# Nanobody replacements against a cupin domain-containing protein

The target is a cupin domain-containing protein from Actinomycetes.

Target sequence: MSYPESVYFGDTGETIATLRPATGEADILMESGVRVSYLTTAAQSAGEFGLYRWDFGDQATGPAPHFHRSISESFFVLSGIVTLFDGAQEHETGPGDFLFVPKGGIHSFRNDHGPASMLILFTPGAPREGYFELLGEVAAGRLAFTPEEWVAICKDNDQFYPDTAPR

Starting nanobody (both chains are numbered sequentially, without an antibody scheme): EVQLVESGGGLVQPGGSLRLSCVGSGRNFDLYIMGWYRQAPGQEPEFLARIWISGNTKYADSVKGRFTISRDLAKSTVYLQMDYLKPEDTAVYYCNAESILFGGEAWGQGTQVTVSS

Modelled complex:
């Protein structure tokens, strides 16, 4: 394996880094108390990755076990306890714990023990912002879709559910 | 968040039938993947049946052909029809809901099914 081909051909290092302070406002606030902060989006990284801070509130939340066909997903716990499912068993993870989920890996996450925070990394980058925003609106009751529409929405957002009971 | 309450358990003779009900409360019931599990004393929980938001179903081999999962979205209710019951089916039966959104997972409190003469 070699390094990727070069894409920066300047000589002065003129491209500018961007700081996102931890004290900034979240980009999404869901009625459950979940806050999502866009640390780096696919658009900002030219499709290389997406990185999000996911802050759970008091209400236990999380998706059913699922997998992705085009992106990998990784979780790094910052605070509290996050229940992470790795496709075989659930883990009650704490600060510093890390889970890598390759493409096709069944996974889920929940805050079964109150408030918690984690990073979610997607590689390559994908337009997850619109999907997360859509989920927040539906959860709040401001949007609704039929089951047939949901099947299409999940497919369009790389969201697939296993045919067998994962646990 | 959805809350689940099972009912319909009881004592039944071998070969008999029973229908369990699981009533959900909360928003977006139609966006939950619903399932039935059972647990006998000293045993690990056993998957029985699932119904996806599309309406597609899946069954464990141990109950295939005898158990039928169904739902009535207007009543926010999922059913487990159990036919040709055997003493081995004796267990506490649990309803489970897993959100395709971020509504989490919910379990009912369970309903006892006892199959004996």
């Amino acid at each position: 394996m070699s390094y990727p081909e070069s894409v920066y051909f300047g000589d002065t290092g003129e491209t500018i880094a961007t700081l996102r302070p931890a004290t900034g406002e979240a980009d999404i606030l869901m009625e459950s108390g979940v806050r999502v902060s866009y640390l780096t989006t696919a658009a900002q990284s030219a499709g290389e990755f997406g990185l999000y801070r996911w802050d759970f509130g008091d209400q236990a939340t999380g998706p059913a076990p699922h997998f992705h066909r085009s992106i990998s997903e990784s979780f790094f716990v910052l605070s509290g306890i996050v229940t992470l499912f790795d496709g075989a068993q659930e883990h009650e993870t704490g600060p510093g714990d890390f889970l890598f989920v390759p493409k096709g890996g069944i996974h889920s996450f929940r805050n079964d023990h109150g408030p918690a925070s984690m990073l979610i990394l997607f590689t390559p980058g994908a337009p997850r912002e619109g999907y997360f925003e859509l989920l927040g609106e539906v959860a709040a009751g401001r949007l609704a879709f039929t089951p047939e529409e949901w099947v299409a929405i999940c497919k369009d957002n790389d969201q697939f559910y296993p045919d067998t009971a994962p646990r | 968040e959805v809350q689940l309450v099972e009912s319909g358990g009881g004592l039944v003779q071998p070969g008999g039938s029973l229908r369990l009900s699981c009533v959900g409360s909360g928003r977006n019931f139609d966006l939950y993947i619903m399932g039935w599990y059972r647990q006998a004393p000293g045993q690990e929980p056993e998957f029985l049946a699932r119904i996806w938001i599309s309406g597609n179903t899946k069954y464990a081999d141990s109950v295939k052909g005898r158990f039928t999962i169904s739902r009535d979205l207007a009543k926010s209710t999922v059913y487990l029809q159990m036919d040709y019951l055997k003493p081995e089916d004796t267990a506490v039966y649990y309803c489970n809901a897993e959100s395709i959104l971020f509504g989490g997972e919910a379990w009912g409190q369970g309903t006892q099914v006892t199959v004996s003469s």

All structures and binding effects here are model predictions, and experiments might show otherwise.

## Trial 1: R50→K and S54→L

Flagging R50→K with S54→L: probably much tighter than the starting design. In CDR2, S54 only grazes target V151, whereas leucine rests against P147, E148 and V151, plausibly covering a helix surface that serine leaves exposed. K50 gives up the arginine's hydrogen bond to the target T164 backbone. Binder D30, L31 and I53 also gain contact with P147. This variant becomes the current lead.

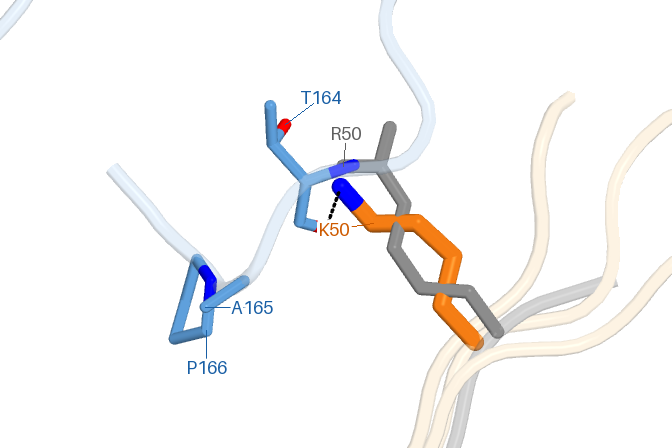
R50→K beside target T164, A165 and P166, with the old side chain gray, the new one orange and target residues blue. Throughout, dashed lines are the polar contacts of just the one model drawn; a bond that most other predictions lack is treated as absent in the text.

## Trial 2: L54→I and L101→I

Engagement of the target by the L54→I, L101→I variant is predicted to wane sharply. I54 keeps target V151 and reaches T164, but leaves P147 and E148. In CDR3, I101 retains target W150 while losing L135 and V138, and the pose shifts. Isoleucine branches closer to the backbone than leucine, so shape may matter at one or both sites. Neither replacement is kept.

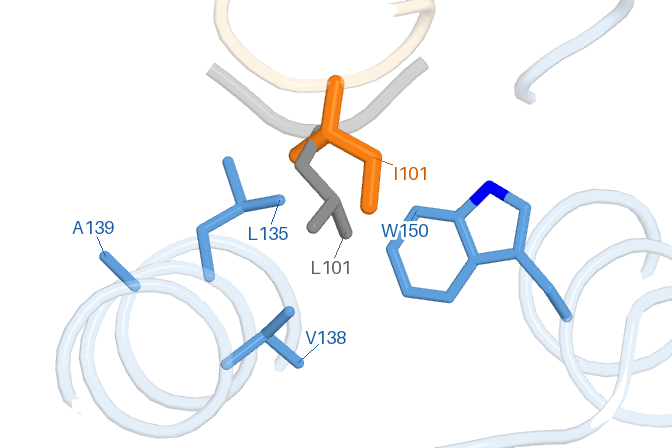
L101→I with target L135, V138, A139 and W150.

## Trial 3: L54→W, E98→Q and L101→F

The combination of L54→W, E98→Q and L101→F appears detrimental to predicted binding. The tryptophan trades target P147 and E148 for W150 and Y161, and F101 trades V138 for C154. Q98 touches target A64 as the glutamate does. Binder D30 and L31 also come off P147, suggesting that the bulkier rings change how the loops sit. The current lead stands.

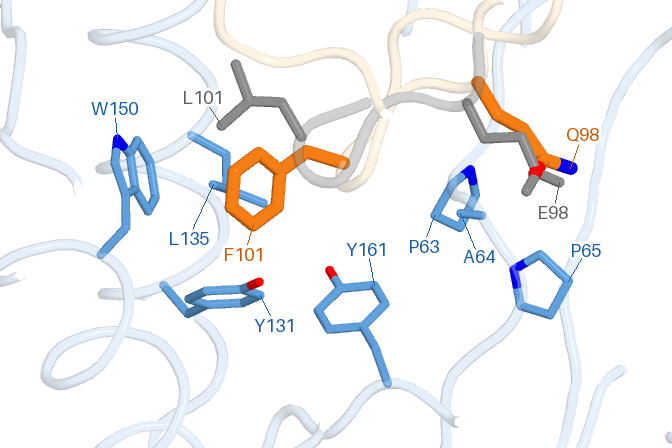
L101→F and E98→Q near target A64, L135, W150 and Y161.

## Trial 4: L31→M, W52→I and K58→N

The modelled interaction made by the L31→M, W52→I, K58→N variant loses considerable strength against the current lead. In CDR1, M31 preserves the contacts with target P147 and W150, and position 58 has no steady partner before or after. I52 loses the tryptophan's contact with target Y161, and the pose shifts. The missing aromatic surface is a plausible cause, though it is not isolated. All are discarded.

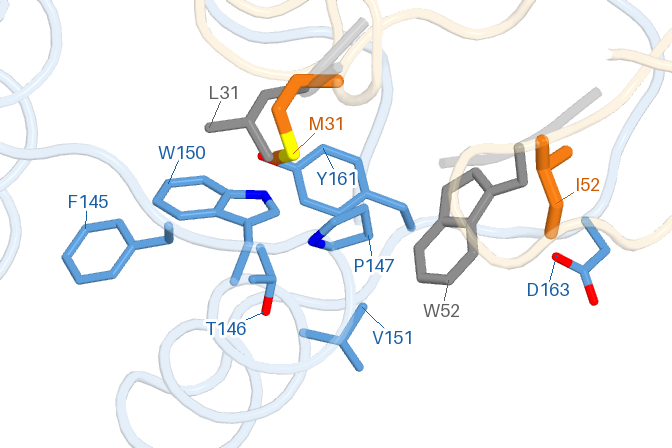
L31→M and W52→I near target P147, W150, Y161 and D163.

## Trial 5: L54→H

With L54→H, the binder is expected to bind far less tightly. No reliable pose emerges, so the histidine's contacts cannot be read. A flat, polar ring may be a poor substitute for leucine against target P147, E148 and V151. L54 stays.

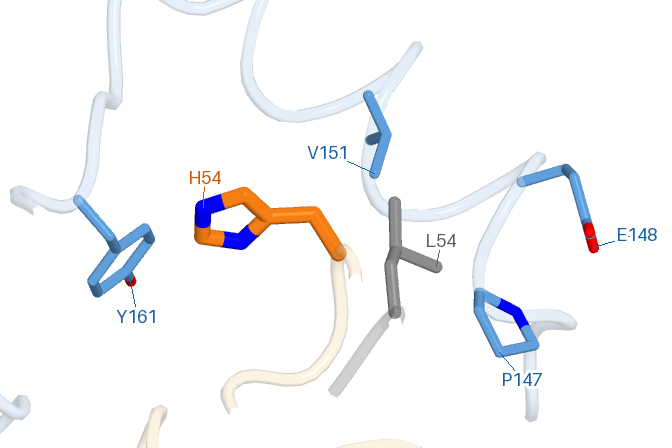
L54→H with target P147, E148, V151 and Y161.

## Trial 6: K58→N and G104→S

Flagging K58→N with G104→S: probably much looser than the current lead. N58 picks up contact with target T164. In CDR3, G104 makes a backbone hydrogen bond with target G62, which S104 loses while only brushing A60. Binder L101 also leaves target L135. Glycine may allow a close backbone approach that a side chain disturbs. The pair is dropped.

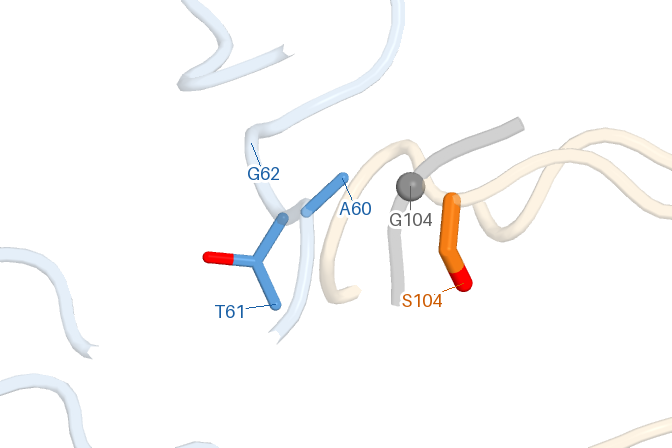
G104→S beside target A60, T61 and G62.

## Trial 7: D30→T, L31→P and S99→R

Engagement by the D30→T, L31→P, S99→R variant falls steeply in the prediction, and its placement is uncertain. In the current lead, binder D30 and L31 lie against target P147, L31 also meets W150, and S99 pairs its backbone with target A64. Proline could distort CDR1, or arginine could crowd that pairing, but the effects cannot be separated. None is carried forward.

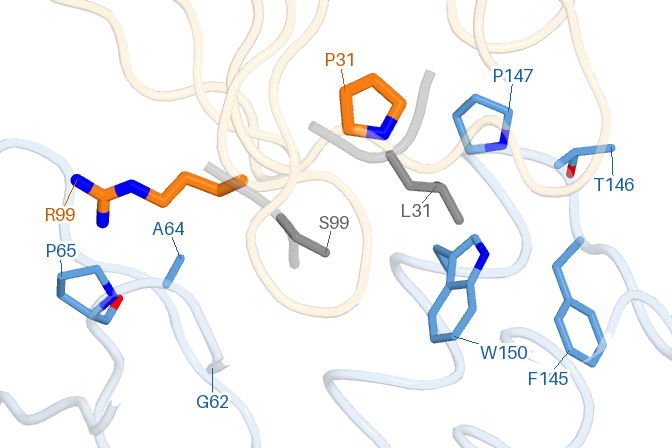
S99→R and L31→P near target A64, P65, P147 and W150.

## Trial 8: K58→Y

K58→Y appears inconsequential for predicted binding. The CDR2 lysine has no steady partner, while tyrosine lies against target T164. That added contact seems to be worth little, and K58 remains.

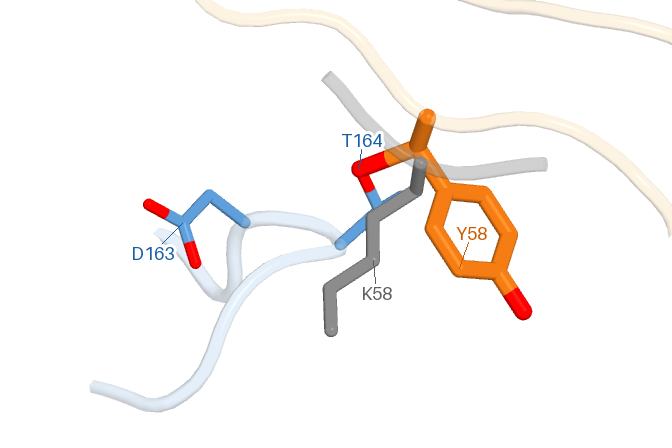
K58→Y beside target D163 and T164.

## Trial 9: K50→R

The interaction made by the K50→R variant is computed to keep about the strength of the current lead. K50 only skims target T164 and A165, whereas arginine forms a salt bridge with D163, with no evident benefit. Because this variant differs from the start only by S54→L, it points to the leucine as the source of the gain in trial 1. The current lead keeps K50.

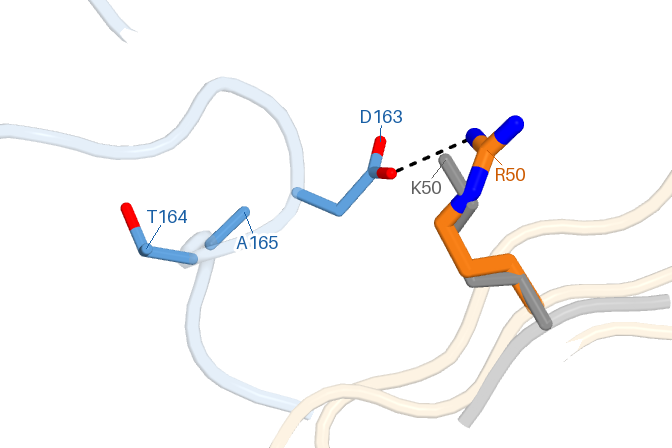
K50→R with target D163, T164 and A165.

## Trial 10: D30→W

With D30→W, the binder is expected to bind much less tightly. The tryptophan extends the aspartate's contact with target P147 to F145 and T146, and hydrogen bonds to the F145 backbone. However, the pose shifts, and binder R27 loses its salt bridge with target E31 and its hydrogen bonds to the A139 and A140 backbone. The new contacts apparently cost more than they supply, so D30 stays.

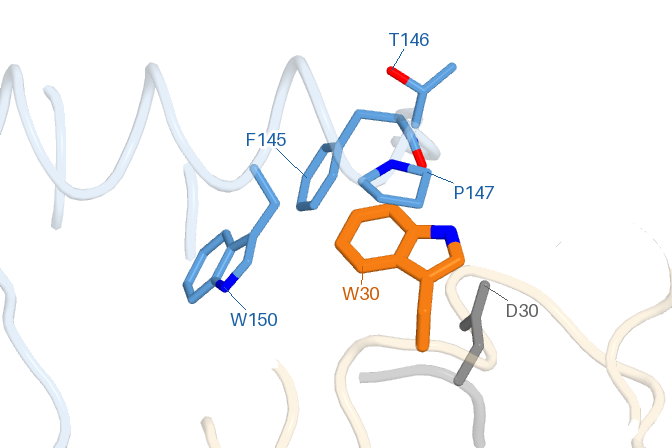
D30→W with target F145, T146, P147 and W150.

## Trial 11: L54→Y

Flagging L54→Y: probably far looser than the current lead. As with histidine, the complex has no dependable pose. Together with the tryptophan variant, this suggests that the surface around target P147 and V151 suits leucine better than an aromatic ring. L54 is retained.

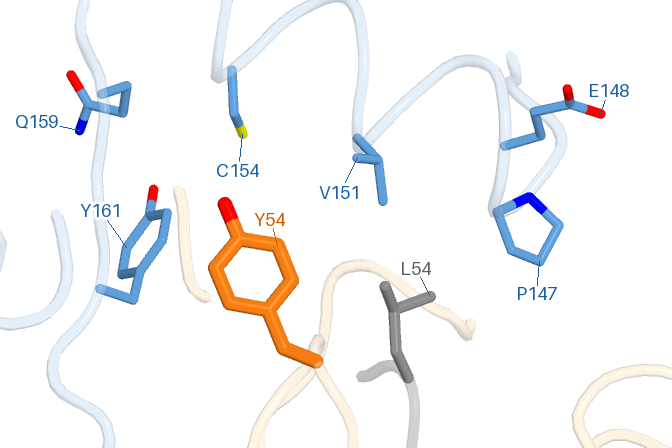
L54→Y near target P147, E148, V151 and Y161.

## Trial 12: E98→Q and G104→E

Predicted engagement by the E98→Q, G104→E variant wanes greatly. Q98 still meets target A64. E104 hydrogen bonds to target Q59 but forfeits the backbone bond with G62. Nearby, binder I100 loses target W150, and F102 loses P63 and F109. As in trial 6, replacing the glycine coincides with a disturbed CDR3, though another replacement again accompanies it. Both are set aside.

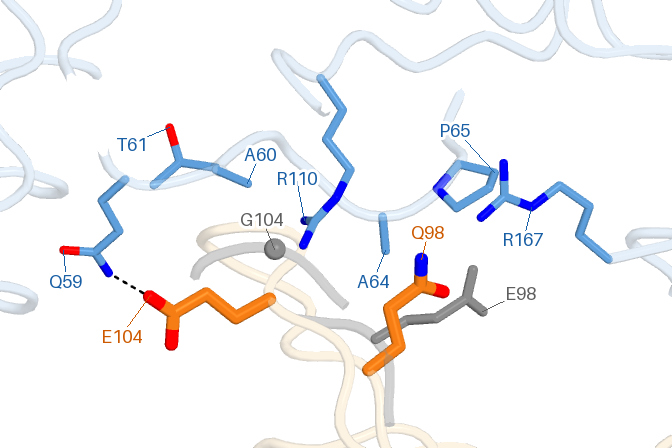
G104→E and E98→Q near target Q59, A60, A64 and R110.

## Trial 13: L31→V, I33→H and G104→D

The set L31→V, I33→H and G104→D appears strongly detrimental to predicted binding, and yields no trustworthy pose. Valine shortens the side chain that meets target P147 and W150, histidine adds polarity where I33 lightly touches A64 and Y161, and aspartate replaces the glycine paired with G62. Any of these could contribute. The current lead is unchanged.

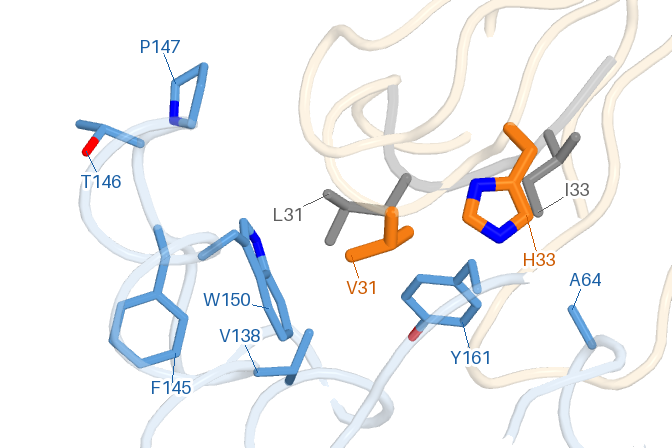
L31→V and I33→H near target A64, P147, W150 and Y161.

## Trial 14: F102→I

The modelled interaction made by the F102→I variant gains strength over the current lead. This CDR3 isoleucine keeps the backbone hydrogen bond with target G62 and the contacts with target W54 and G62, but gives up P63 and F109. The contacts alone do not explain the gain, although a smaller hydrophobic group may fit more easily. The variant becomes the current lead.

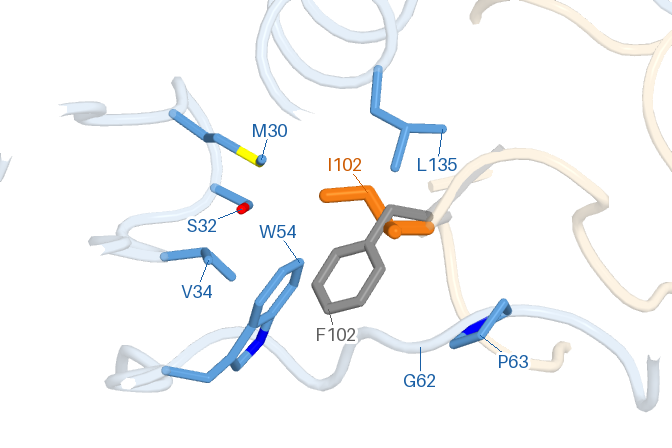
F102→I among target M30, W54, G62, P63 and L135.

## Trial 15: K50→R, I53→V and N56→H

With K50→R, I53→V and N56→H, the binder is expected to bind more tightly. In CDR2, V53 keeps target P147 but releases V151. H56 loses the asparagine's hydrogen bond to the target D163 backbone and only grazes that residue, as does R50, where lysine has no steady partner. These contacts offer no clear explanation, and no replacement can be credited alone. All three enter the current lead.

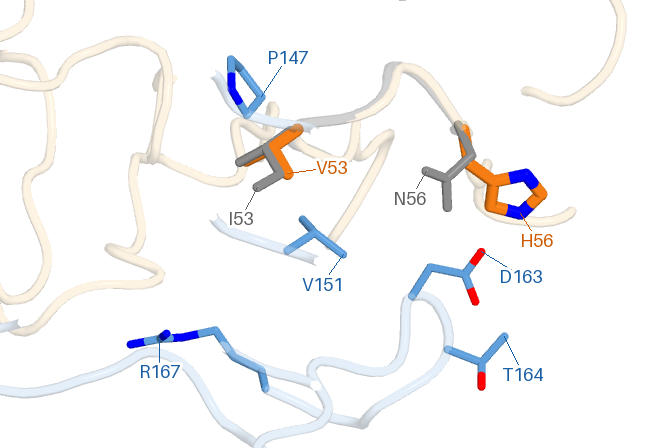
N56→H and I53→V near target P147, V151, D163 and T164.

## Trial 16: L31→T, L54→H and I102→S

Flagging L31→T, L54→H and I102→S: probably much looser than the current lead, with no reliable pose. Each puts a polar group at a hydrophobic contact: L31 with target P147 and W150, L54 with P147 and V151, and I102 with M30 and L135. L54→H is already damaging alone in trial 5, so the cost of the others is unknown. None is kept.

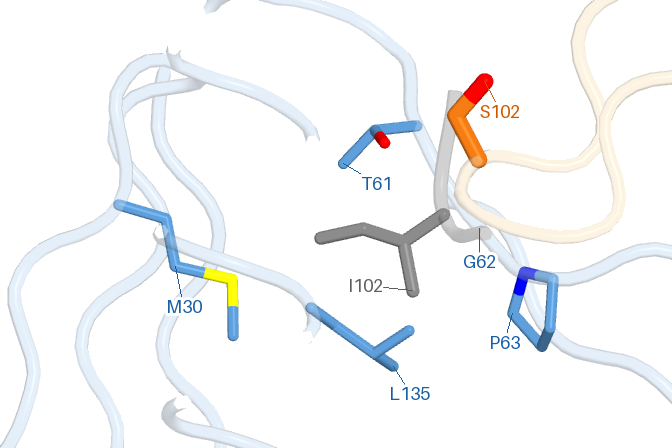
I102→S near target M30, G62, P63 and L135.

## The resulting design

The best design overall comes from trial 15. It carries I53→V, S54→L, N56→H and F102→I, with position 50 back to arginine. Its interface is modelled with confidence, and it is predicted to bind far more tightly than the start.

Final sequence: EVQLVESGGGLVQPGGSLRLSCVGSGRNFDLYIMGWYRQAPGQEPEFLARIWVLGHTKYADSVKGRFTISRDLAKSTVYLQMDYLKPEDTAVYYCNAESILIGGEAWGQGTQVTVSS

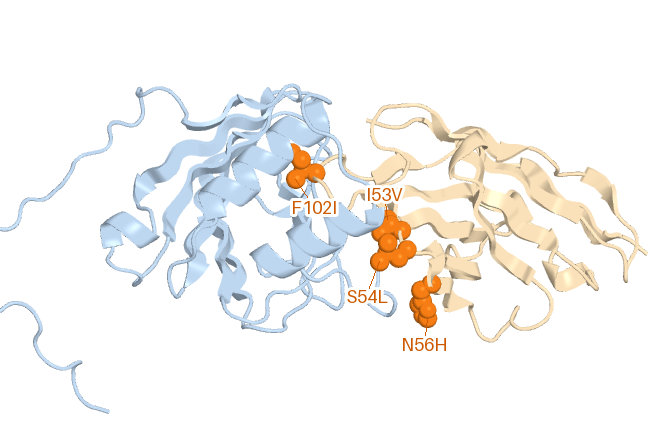
The whole final complex, with the target pale blue, the binder pale orange and side chains that differ from the start as orange spheres.

## What this target wants from a binder

The predictions favor hydrophobic side chains of moderate size against the target's helices. The clearest case is binder L54 on target P147, E148 and V151. Binder L31 and L101 both meet target W150, with L101 also reaching L135 and V138, while binder W52 and I100 cover target Y161. At binder position 102, isoleucine is preferred to phenylalanine.

They also favor preserving the polar anchors. Binder S99 pairs its backbone with target A64, and I102 and G104 with target G62. Binder R27 holds target E31 and the A139 and A140 backbone, and binder E105 forms a salt bridge with target R110. Positions 50 and 58 tolerate the alternatives tried singly.

The predictions argue against aromatic rings at binder position 54 and tryptophan at position 30. Replacing G104, L31, W52 or L101 also looks unfavorable, though that evidence comes only from combined replacements. Added contacts alone do not improve predicted binding, and they can be costly when they displace the existing anchors.